# An antibody Fv against an Hpt domain-containing protein

The target is the Hpt domain-containing protein from Anaerolineales bacterium.

Target sequence: MTEIMQELTGIGDRTPDEPLDFGRLTQTLGNELVEQLPFLLGSLLDEVPVQMSQIGYAIKADAWPEGVRMAHGLKGTSRWFAADALELAALELEEACRVENLHAAERGLLKVKLEAARLREWLERYTAHS

Starting Fv: VH: EVQLVESGGGLVQPGGSLRLSCAASGLTLSDYYMRWVRQAPGKGLEWVSLIDGSGSTWYADSVKGRFIISRHNSKNILYLQMNSLRAEDTAVYFCAREGPRDIMDVWGQGTAVTVSA VL: DIQLTQSPSFLSASVGDRVTITCRASQGIIIFLAWYQQKPGRAPKLLIYAATKLQSGVPSRFSGSGSGTVFTLTISSLQPEDFATYYCQQFKYDPWTFGQGTKLEIK

Predicted starting complex, target first:
Amino acid sequence: MTEIMQELTGIGDRTPDEPLDFGRLTQTLGNELVEQLPFLLGSLLDEVPVQMSQIGYAIKADAWPEGVRMAHGLKGTSRWFAADALELAALELEEACRVENLHAAERGLLKVKLEAARLREWLERYTAHS
Amino acid sequence: EVQLVESGGGLVQPGGSLRLSCAASGLTLSDYYMRWVRQAPGKGLEWVSLIDGSGSTWYADSVKGRFIISRHNSKNILYLQMNSLRAEDTAVYFCAREGPRDIMDVWGQGTAVTVSA
Amino acid sequence: DIQLTQSPSFLSASVGDRVTITCRASQGIIIFLAWYQQKPGRAPKLLIYAATKLQSGVPSRFSGSGSGTVFTLTISSLQPEDFATYYCQQFKYDPWTFGQGTKLEIK
């Protein structure tokens, strides 16, 4: 049995490195939407590179309020899918934009990129075993 | 009990000004994104303005340059200063809290603004 | 801006009927759609959030479904207090936008 099957068999149970709290996701979305998870979470993840590019452009153009608003949206979306690590990265990015700290915003963008990649790998494994 | 109460609406001539107030109880305004939403008589809902906890503000294109959203933290009151009013600004104005789920979950009762000669 | 189009714009129905209101978004909004009820002279009241989640205190005869671009609000057995105008609202993209409304009247 693969390591992925072991990580996915415990609804409401998760490992320390899991990018998504599946138990809380199921409680939040309900079974009907969880059946659509590859489509819904896939749609979220497909948008992240575009959102990061838009935030990066806003920062370089000194449009910090635009960066705040876009990071806020990513944070909210991540929360709905119980993607705590991505949510935290988006929160840090939002705060960095609010205080107009370029270095913190660039670190936040890197964290968003990394956590989105972890979540995408999780989704690929989830979809492959469903 | 969480409550938002708008006031300051009334009848005003085109080109005039009004300041709307939204008094909050049971919540601290600076913890939330706060919004103004308006509804013209017999029409749908339209977003007007937004302020976040740090004081950053956003406006609908139809009101940019004429309306100013602001907040008095110690009084816990949200304001909408409306200048250069036009007939199309005639509406009931609601304040609303963007709650922890990023949705407008608490609304005030609304205050009516009529812009007429 | 995301355009939300509700259908029908006007609906006449009797107490006890099952009614369905559709909201279509001009682009995908995943699950980030809310439904509101508004009675004359009153503020909008949140019914459904995140496409399918029933707000606390809202009767179970209300339900929401859909994802992506097409969403529905269903009232399973219409009650006298349900005659109102219903709005969908997307909260995925700024600016947040509302549907034009569906007025539900007694037949």

Every structure and binding outcome here comes from prediction, and none has been measured.

## The heavy-chain loops and the target's polar residues

Round 1 makes heavy-chain p.Asp102Ala in CDR-H3 (numbering runs sequentially along each chain). The aspartate forms a salt bridge with target Arg79. Predicted binding is weaker, so the starting design remains the incumbent. Alanine finds no lasting contact, while heavy-chain Tyr33 loses its hydrogen bond to target Arg98 and light-chain Ile31 comes off target Phe81. The likeliest cost is the missing carboxylate, since a methyl group cannot pair with an arginine.

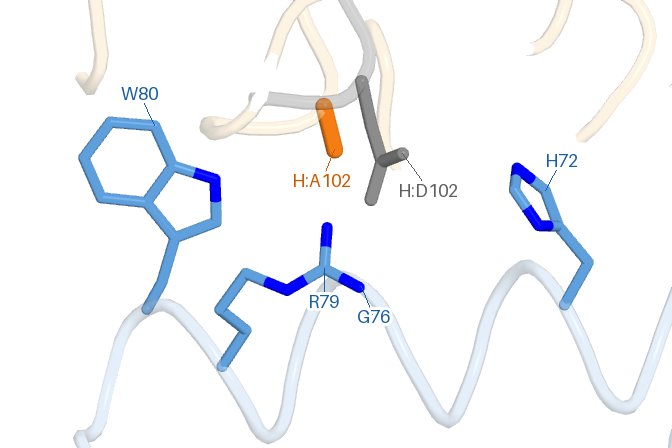
Heavy-chain p.Asp102Ala, with the old side chain in gray, the new one in orange, and target His72, Gly76, Arg79 and Trp80 in blue. Dashes in these pictures mark polar contacts in a single prediction; the description keeps to bonds found in a majority of the models.

Round 2 pairs heavy-chain p.Glu98Leu with light-chain p.Tyr93Lys. The glutamate hydrogen-bonds to target His72, and the tyrosine both lies against target Glu47 and hydrogen-bonds to it. Predicted binding is about the same, and the incumbent stays. Neither new residue holds a contact with the target, although lysine might have paired with Glu47. Heavy-chain Tyr33 also lets go of target Arg98, and heavy-chain Trp58 of target Pro65. Perhaps these polar contacts gain little over hydrogen bonds to water, though one substitution could be masking the other.

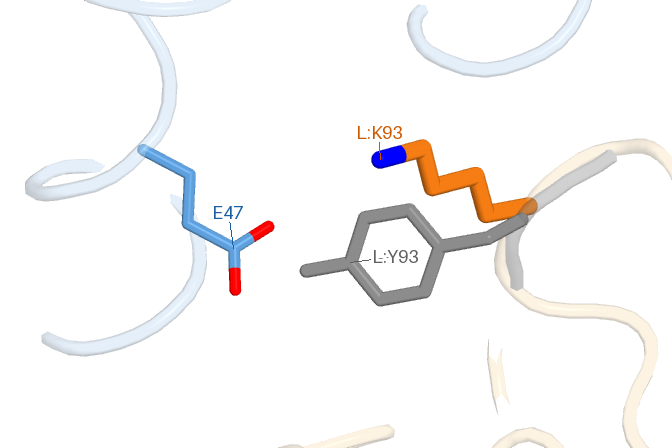
Light-chain p.Tyr93Lys beside target Glu47.

In round 3, heavy-chain p.Trp58Leu replaces a CDR-H2 indole that rests on target Pro65 and Arg69. The variant underperforms in silico and is dropped. Leucine reaches only Arg69. Heavy-chain Tyr33 loses its hydrogen bonds to target Glu94 and Arg98, and heavy-chain Asp52 its salt bridge to that same arginine. The broad ring may both cover the target helix and steady the neighbouring polar contacts.

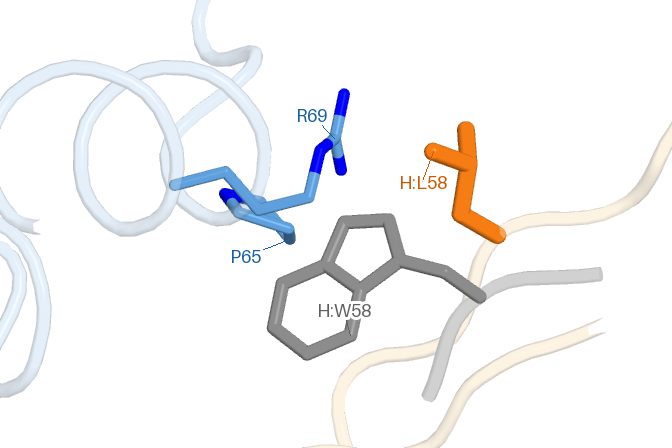
Heavy-chain p.Trp58Leu with target Pro65 and Arg69.

## CDR-L1, CDR-H3 and the patch around target Trp80

Round 4 tries light-chain p.Ile30Phe, where the isoleucine sits among target Leu40, Ser43, Leu44 and Phe81. This is expected to be a far weaker binder, and it is not kept. The complex can no longer be placed reliably, so there are no new contacts to read. A rigid ring may simply be too large for this spot between helices.

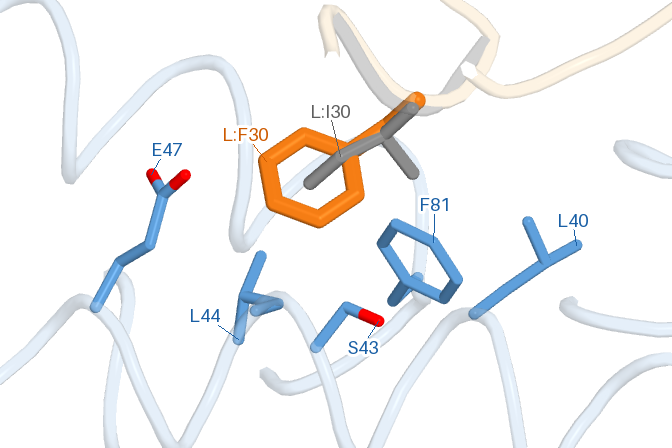
Light-chain p.Ile30Phe with target Leu40, Ser43, Leu44, Glu47 and Phe81.

Round 5 brings heavy-chain p.Arg101Lys, at a CDR-H3 arginine that leans on target Trp80. The variant is predicted to bind more tightly and becomes the incumbent. Lysine lies against the same tryptophan, while heavy-chain Tyr33 gives up its hydrogen bonds to target Glu94 and Arg98. The contacts do not explain the gain, though a slimmer cation may settle more easily beside the indole. Those tyrosine hydrogen bonds, at least, appear dispensable.

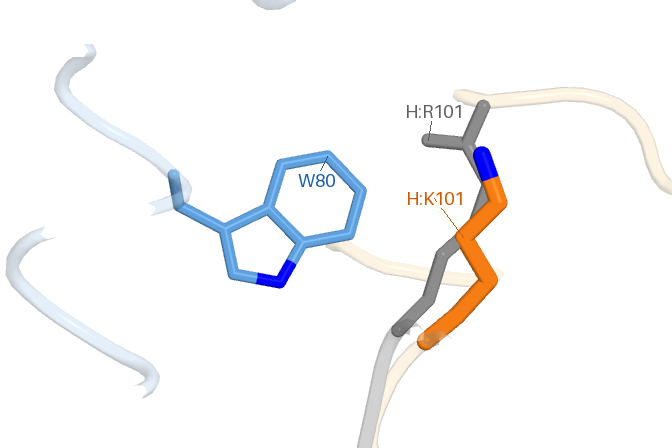
Heavy-chain p.Arg101Lys next to target Trp80.

Round 6 makes light-chain p.Ile30Tyr, again replacing the isoleucine that meets target Leu40, Ser43, Leu44 and Phe81. Predicted binding is much weaker, and the incumbent stands. No dependable bound arrangement emerges. As with phenylalanine, poor fit is a reasonable guess, and tyrosine also brings a hydroxyl to a largely nonpolar site.

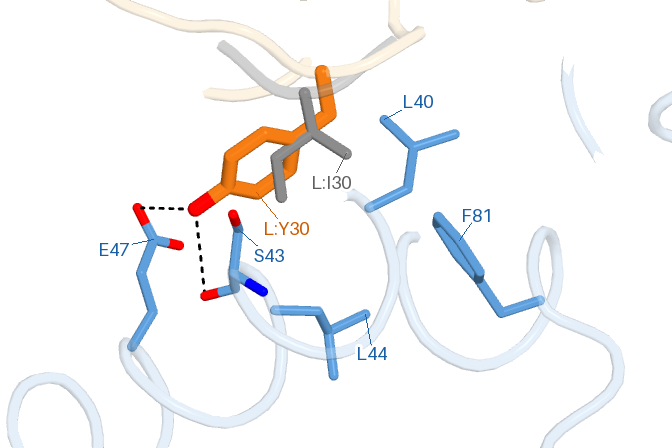
Light-chain p.Ile30Tyr with target Leu40, Ser43, Leu44, Glu47 and Phe81.

Round 7 combines heavy-chain p.Leu29Val in CDR-H1 with heavy-chain p.Ile103Leu in CDR-H3. Neither original residue is in regular contact with the target. The pair is far inferior by the score and is discarded. The new residues make no lasting contact either, so the interface offers no explanation. One or both positions may support the shape of the loops, where even a change in size or branching can matter.

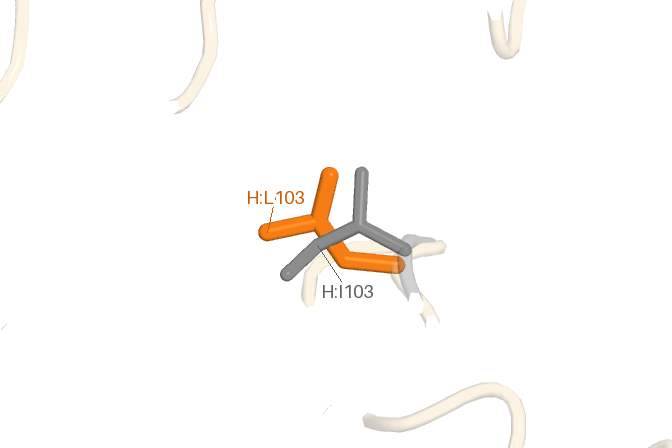
Heavy-chain p.Ile103Leu, with no target residue near enough to be drawn.

In round 8, light-chain p.Ile31Leu alters a side chain that touches target Leu33, Leu40 and Phe81. The variant is predicted to bind more weakly, so isoleucine stays. Leucine keeps only Phe81, and the return of the hydrogen bond from heavy-chain Tyr33 to target Glu94 does not make up the difference. The two isomers are similarly hydrophobic, which points to shape: moving the branch seems to draw the side chain away from the target leucines.

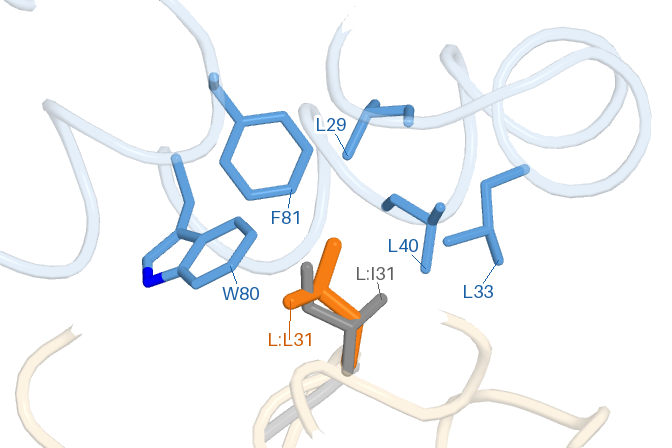
Light-chain p.Ile31Leu with target Leu29, Leu33, Leu40, Trp80 and Phe81.

## The flanks at target Arg69 and Glu47

Round 9 tests heavy-chain p.Trp58Gln, at a tryptophan that in the current incumbent lies along target Arg69. It underperforms in silico by a wide margin and is set aside. Glutamine still touches Arg69. Hydrogen bonds appear from heavy-chain Tyr33 to target Glu94 and from light-chain Lys53 to the backbone of target Gln27, while light-chain Tyr93 stops resting on target Glu47. Leucine and glutamine both reach Arg69 and both fall short, suggesting that the large, flat face of the indole is what counts.

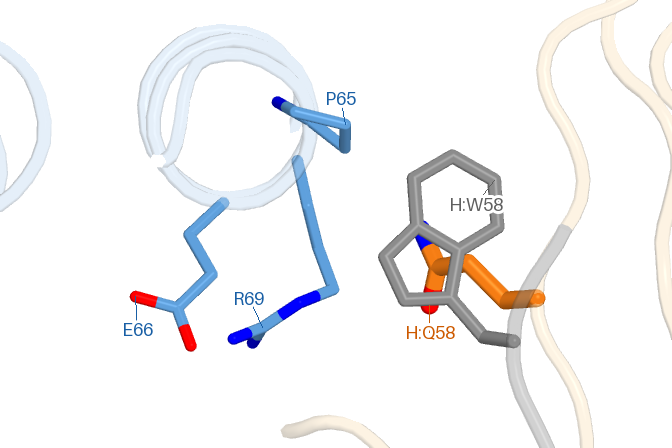
Heavy-chain p.Trp58Gln with target Pro65, Glu66 and Arg69.

Round 10 introduces light-chain p.Lys92Phe in CDR-L3, where the lysine is salt-bridged to target Glu47. The variant is roughly level by the score, leaving the incumbent in place. The ring lies against target Glu47 and Thr77, and heavy-chain Tyr33 regains its bond to target Glu94. Meanwhile, packing is lost between heavy-chain Lys101 and target Trp80, and between light-chain Tyr93 and target Glu47. Either the gains offset the losses, or the salt bridge is worth little to begin with.

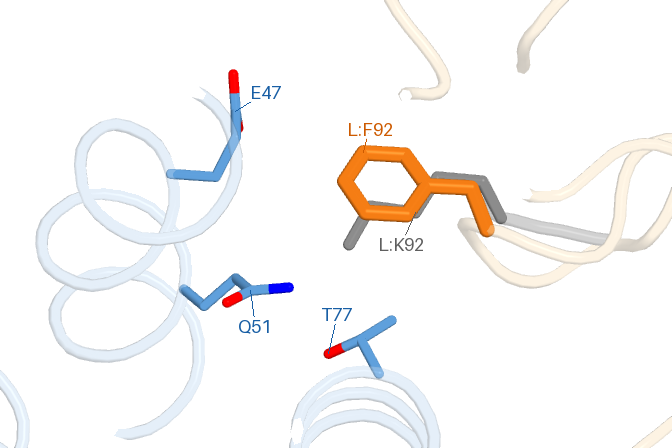
Light-chain p.Lys92Phe with target Glu47, Gln51 and Thr77.

## The light-chain surface and CDR-H1

Round 11 joins two light-chain substitutions, p.Ile30Leu and p.Tyr49His. The isoleucine contacts target Leu40, Ser43, Leu44 and Phe81, and the framework tyrosine lies against target Trp80. Predicted binding is far weaker, and neither is carried forward. The modelled complex is too uncertain to assign contacts. Leucine may fit poorly where a β-branched residue sits, or the smaller, more polar histidine may cover the tryptophan less well, but the round cannot separate these effects.

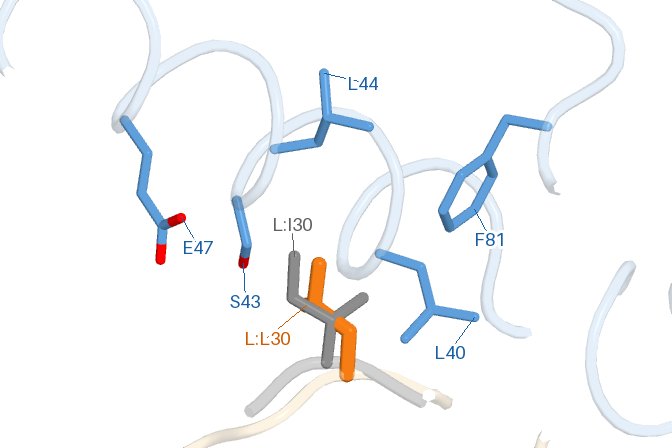
Light-chain p.Ile30Leu with target Leu40, Ser43, Leu44, Glu47 and Phe81.

Round 12 couples heavy-chain p.Tyr33Trp with light-chain p.Ile31Met. The tyrosine rests on target His72, and the isoleucine on target Leu33, Leu40 and Phe81. This design is expected to be a stronger binder and takes over as the incumbent. Tryptophan spans target Val68, Arg69 and His72, while methionine keeps Leu33 and Phe81 and trades Leu40 for target Trp80. Light-chain Ile30 slips off target Phe81, and light-chain Tyr93 loses its packing against target Glu47. A wider ring on the helix and a flexible thioether among aromatic rings are both plausible benefits, but neither can be credited alone.

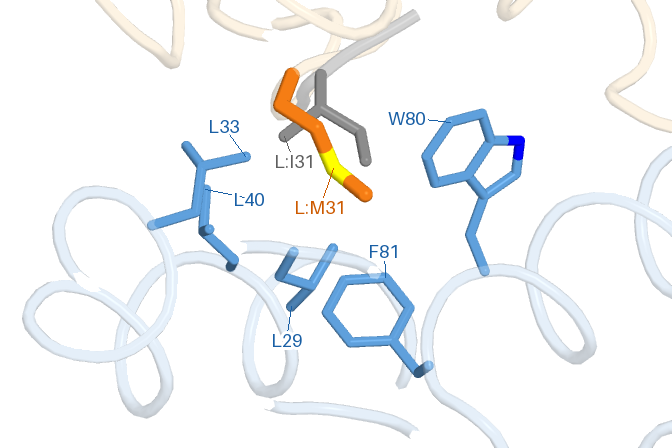
Light-chain p.Ile31Met with target Leu29, Leu33, Leu40, Trp80 and Phe81.

Round 13 makes light-chain p.Lys92Leu, replacing the lysine that pairs with target Glu47. It outperforms the incumbent in silico and is adopted. Leucine only grazes target Thr77, but the neighbouring light-chain Tyr93 now lies against target Gln51 and hydrogen-bonds to it. Light-chain Asp94 loses its salt bridge to target Arg69. The benefit is probably indirect, with leucine letting the tyrosine settle in a way that lysine and phenylalanine do not, although phenylalanine was tried on an earlier incumbent.

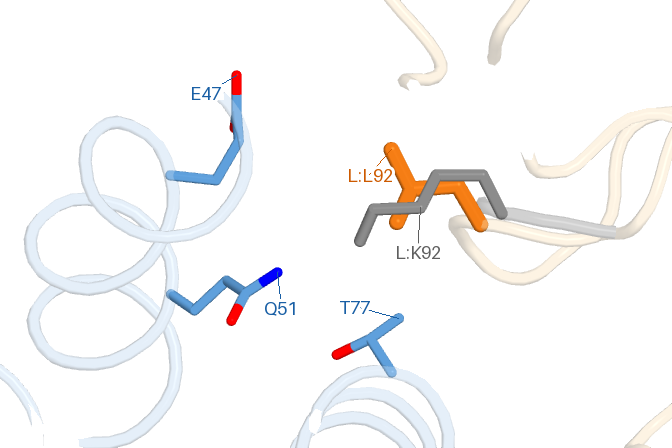
Light-chain p.Lys92Leu with target Glu47, Gln51 and Thr77.

In round 14, light-chain p.Met31Phe replaces the methionine that meets target Leu33, Trp80 and Phe81. The variant is inferior by the score, so methionine stays. Phenylalanine keeps those partners and adds target Leu29 and Leu40, and light-chain Ile30 returns to target Phe81. However, light-chain Ser67 parts from target Phe39, and light-chain Tyr93 loses its hold on target Gln51. The rigid ring may fill its own site at the price of shifting the light chain elsewhere.

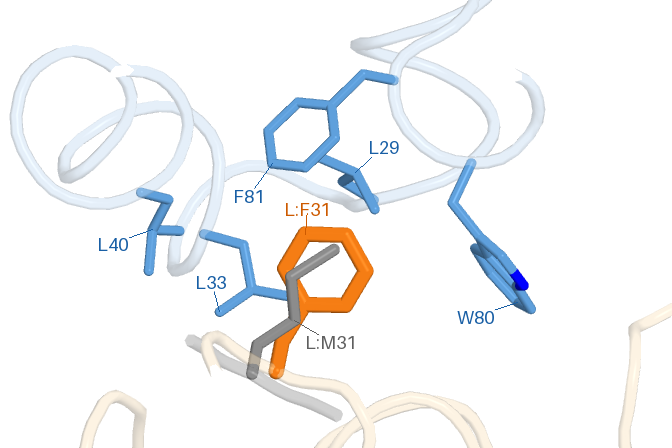
Light-chain p.Met31Phe with target Leu29, Leu33, Leu40, Trp80 and Phe81.

## The whole interface

The best design is the one from round 13, carrying heavy-chain p.Tyr33Trp and p.Arg101Lys with light-chain p.Ile31Met and p.Lys92Leu. It is predicted to bind far more tightly than the starting Fv, and its interface is modelled with confidence.

Final Fv: VH: EVQLVESGGGLVQPGGSLRLSCAASGLTLSDYWMRWVRQAPGKGLEWVSLIDGSGSTWYADSVKGRFIISRHNSKNILYLQMNSLRAEDTAVYFCAREGPKDIMDVWGQGTAVTVSA VL: DIQLTQSPSFLSASVGDRVTITCRASQGIIMFLAWYQQKPGRAPKLLIYAATKLQSGVPSRFSGSGSGTVFTLTISSLQPEDFATYYCQQFLYDPWTFGQGTKLEIK

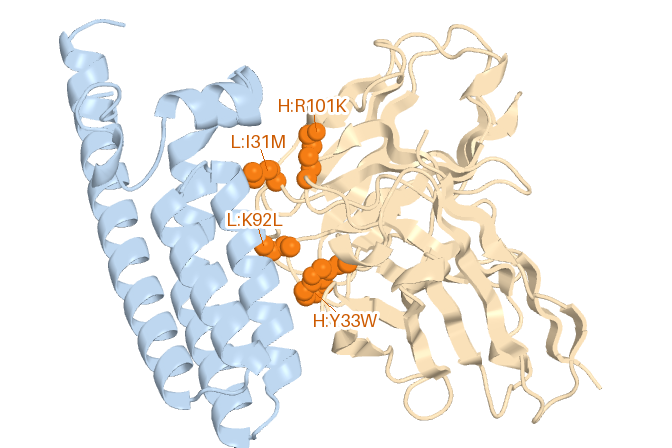
The whole final complex, with the target in pale blue, the binder in pale orange, and side chains that differ from the start as orange spheres.

The predictions favor a closely fitted nonpolar surface over target Trp80, Phe81 and the nearby leucines, supplied by light-chain Ile30, Met31, Phe32, Tyr49 and Ala50. Light-chain position 30 does best with isoleucine, and aromatic rings there are to be avoided. At light-chain position 31, flexible methionine is preferred to phenylalanine, and isoleucine to leucine, so shape appears to matter more than added contact.

Along the target helix from Pro65 to Trp80, the predictions favor tryptophan at heavy-chain position 58, lysine over arginine at heavy-chain 101, and aspartate at heavy-chain 102 to meet target Arg79. They also favor tryptophan at heavy-chain 33, though only tested together with the change at light-chain 31. Near target Glu47 and Gln51, they prefer leucine to a salt-bridging lysine at light-chain 92, leaving light-chain Tyr93 to make the hydrogen bonds. Heavy-chain Leu29 and Ile103 are best left alone, since even conservative substitutions there, made together, sharply weaken predicted binding.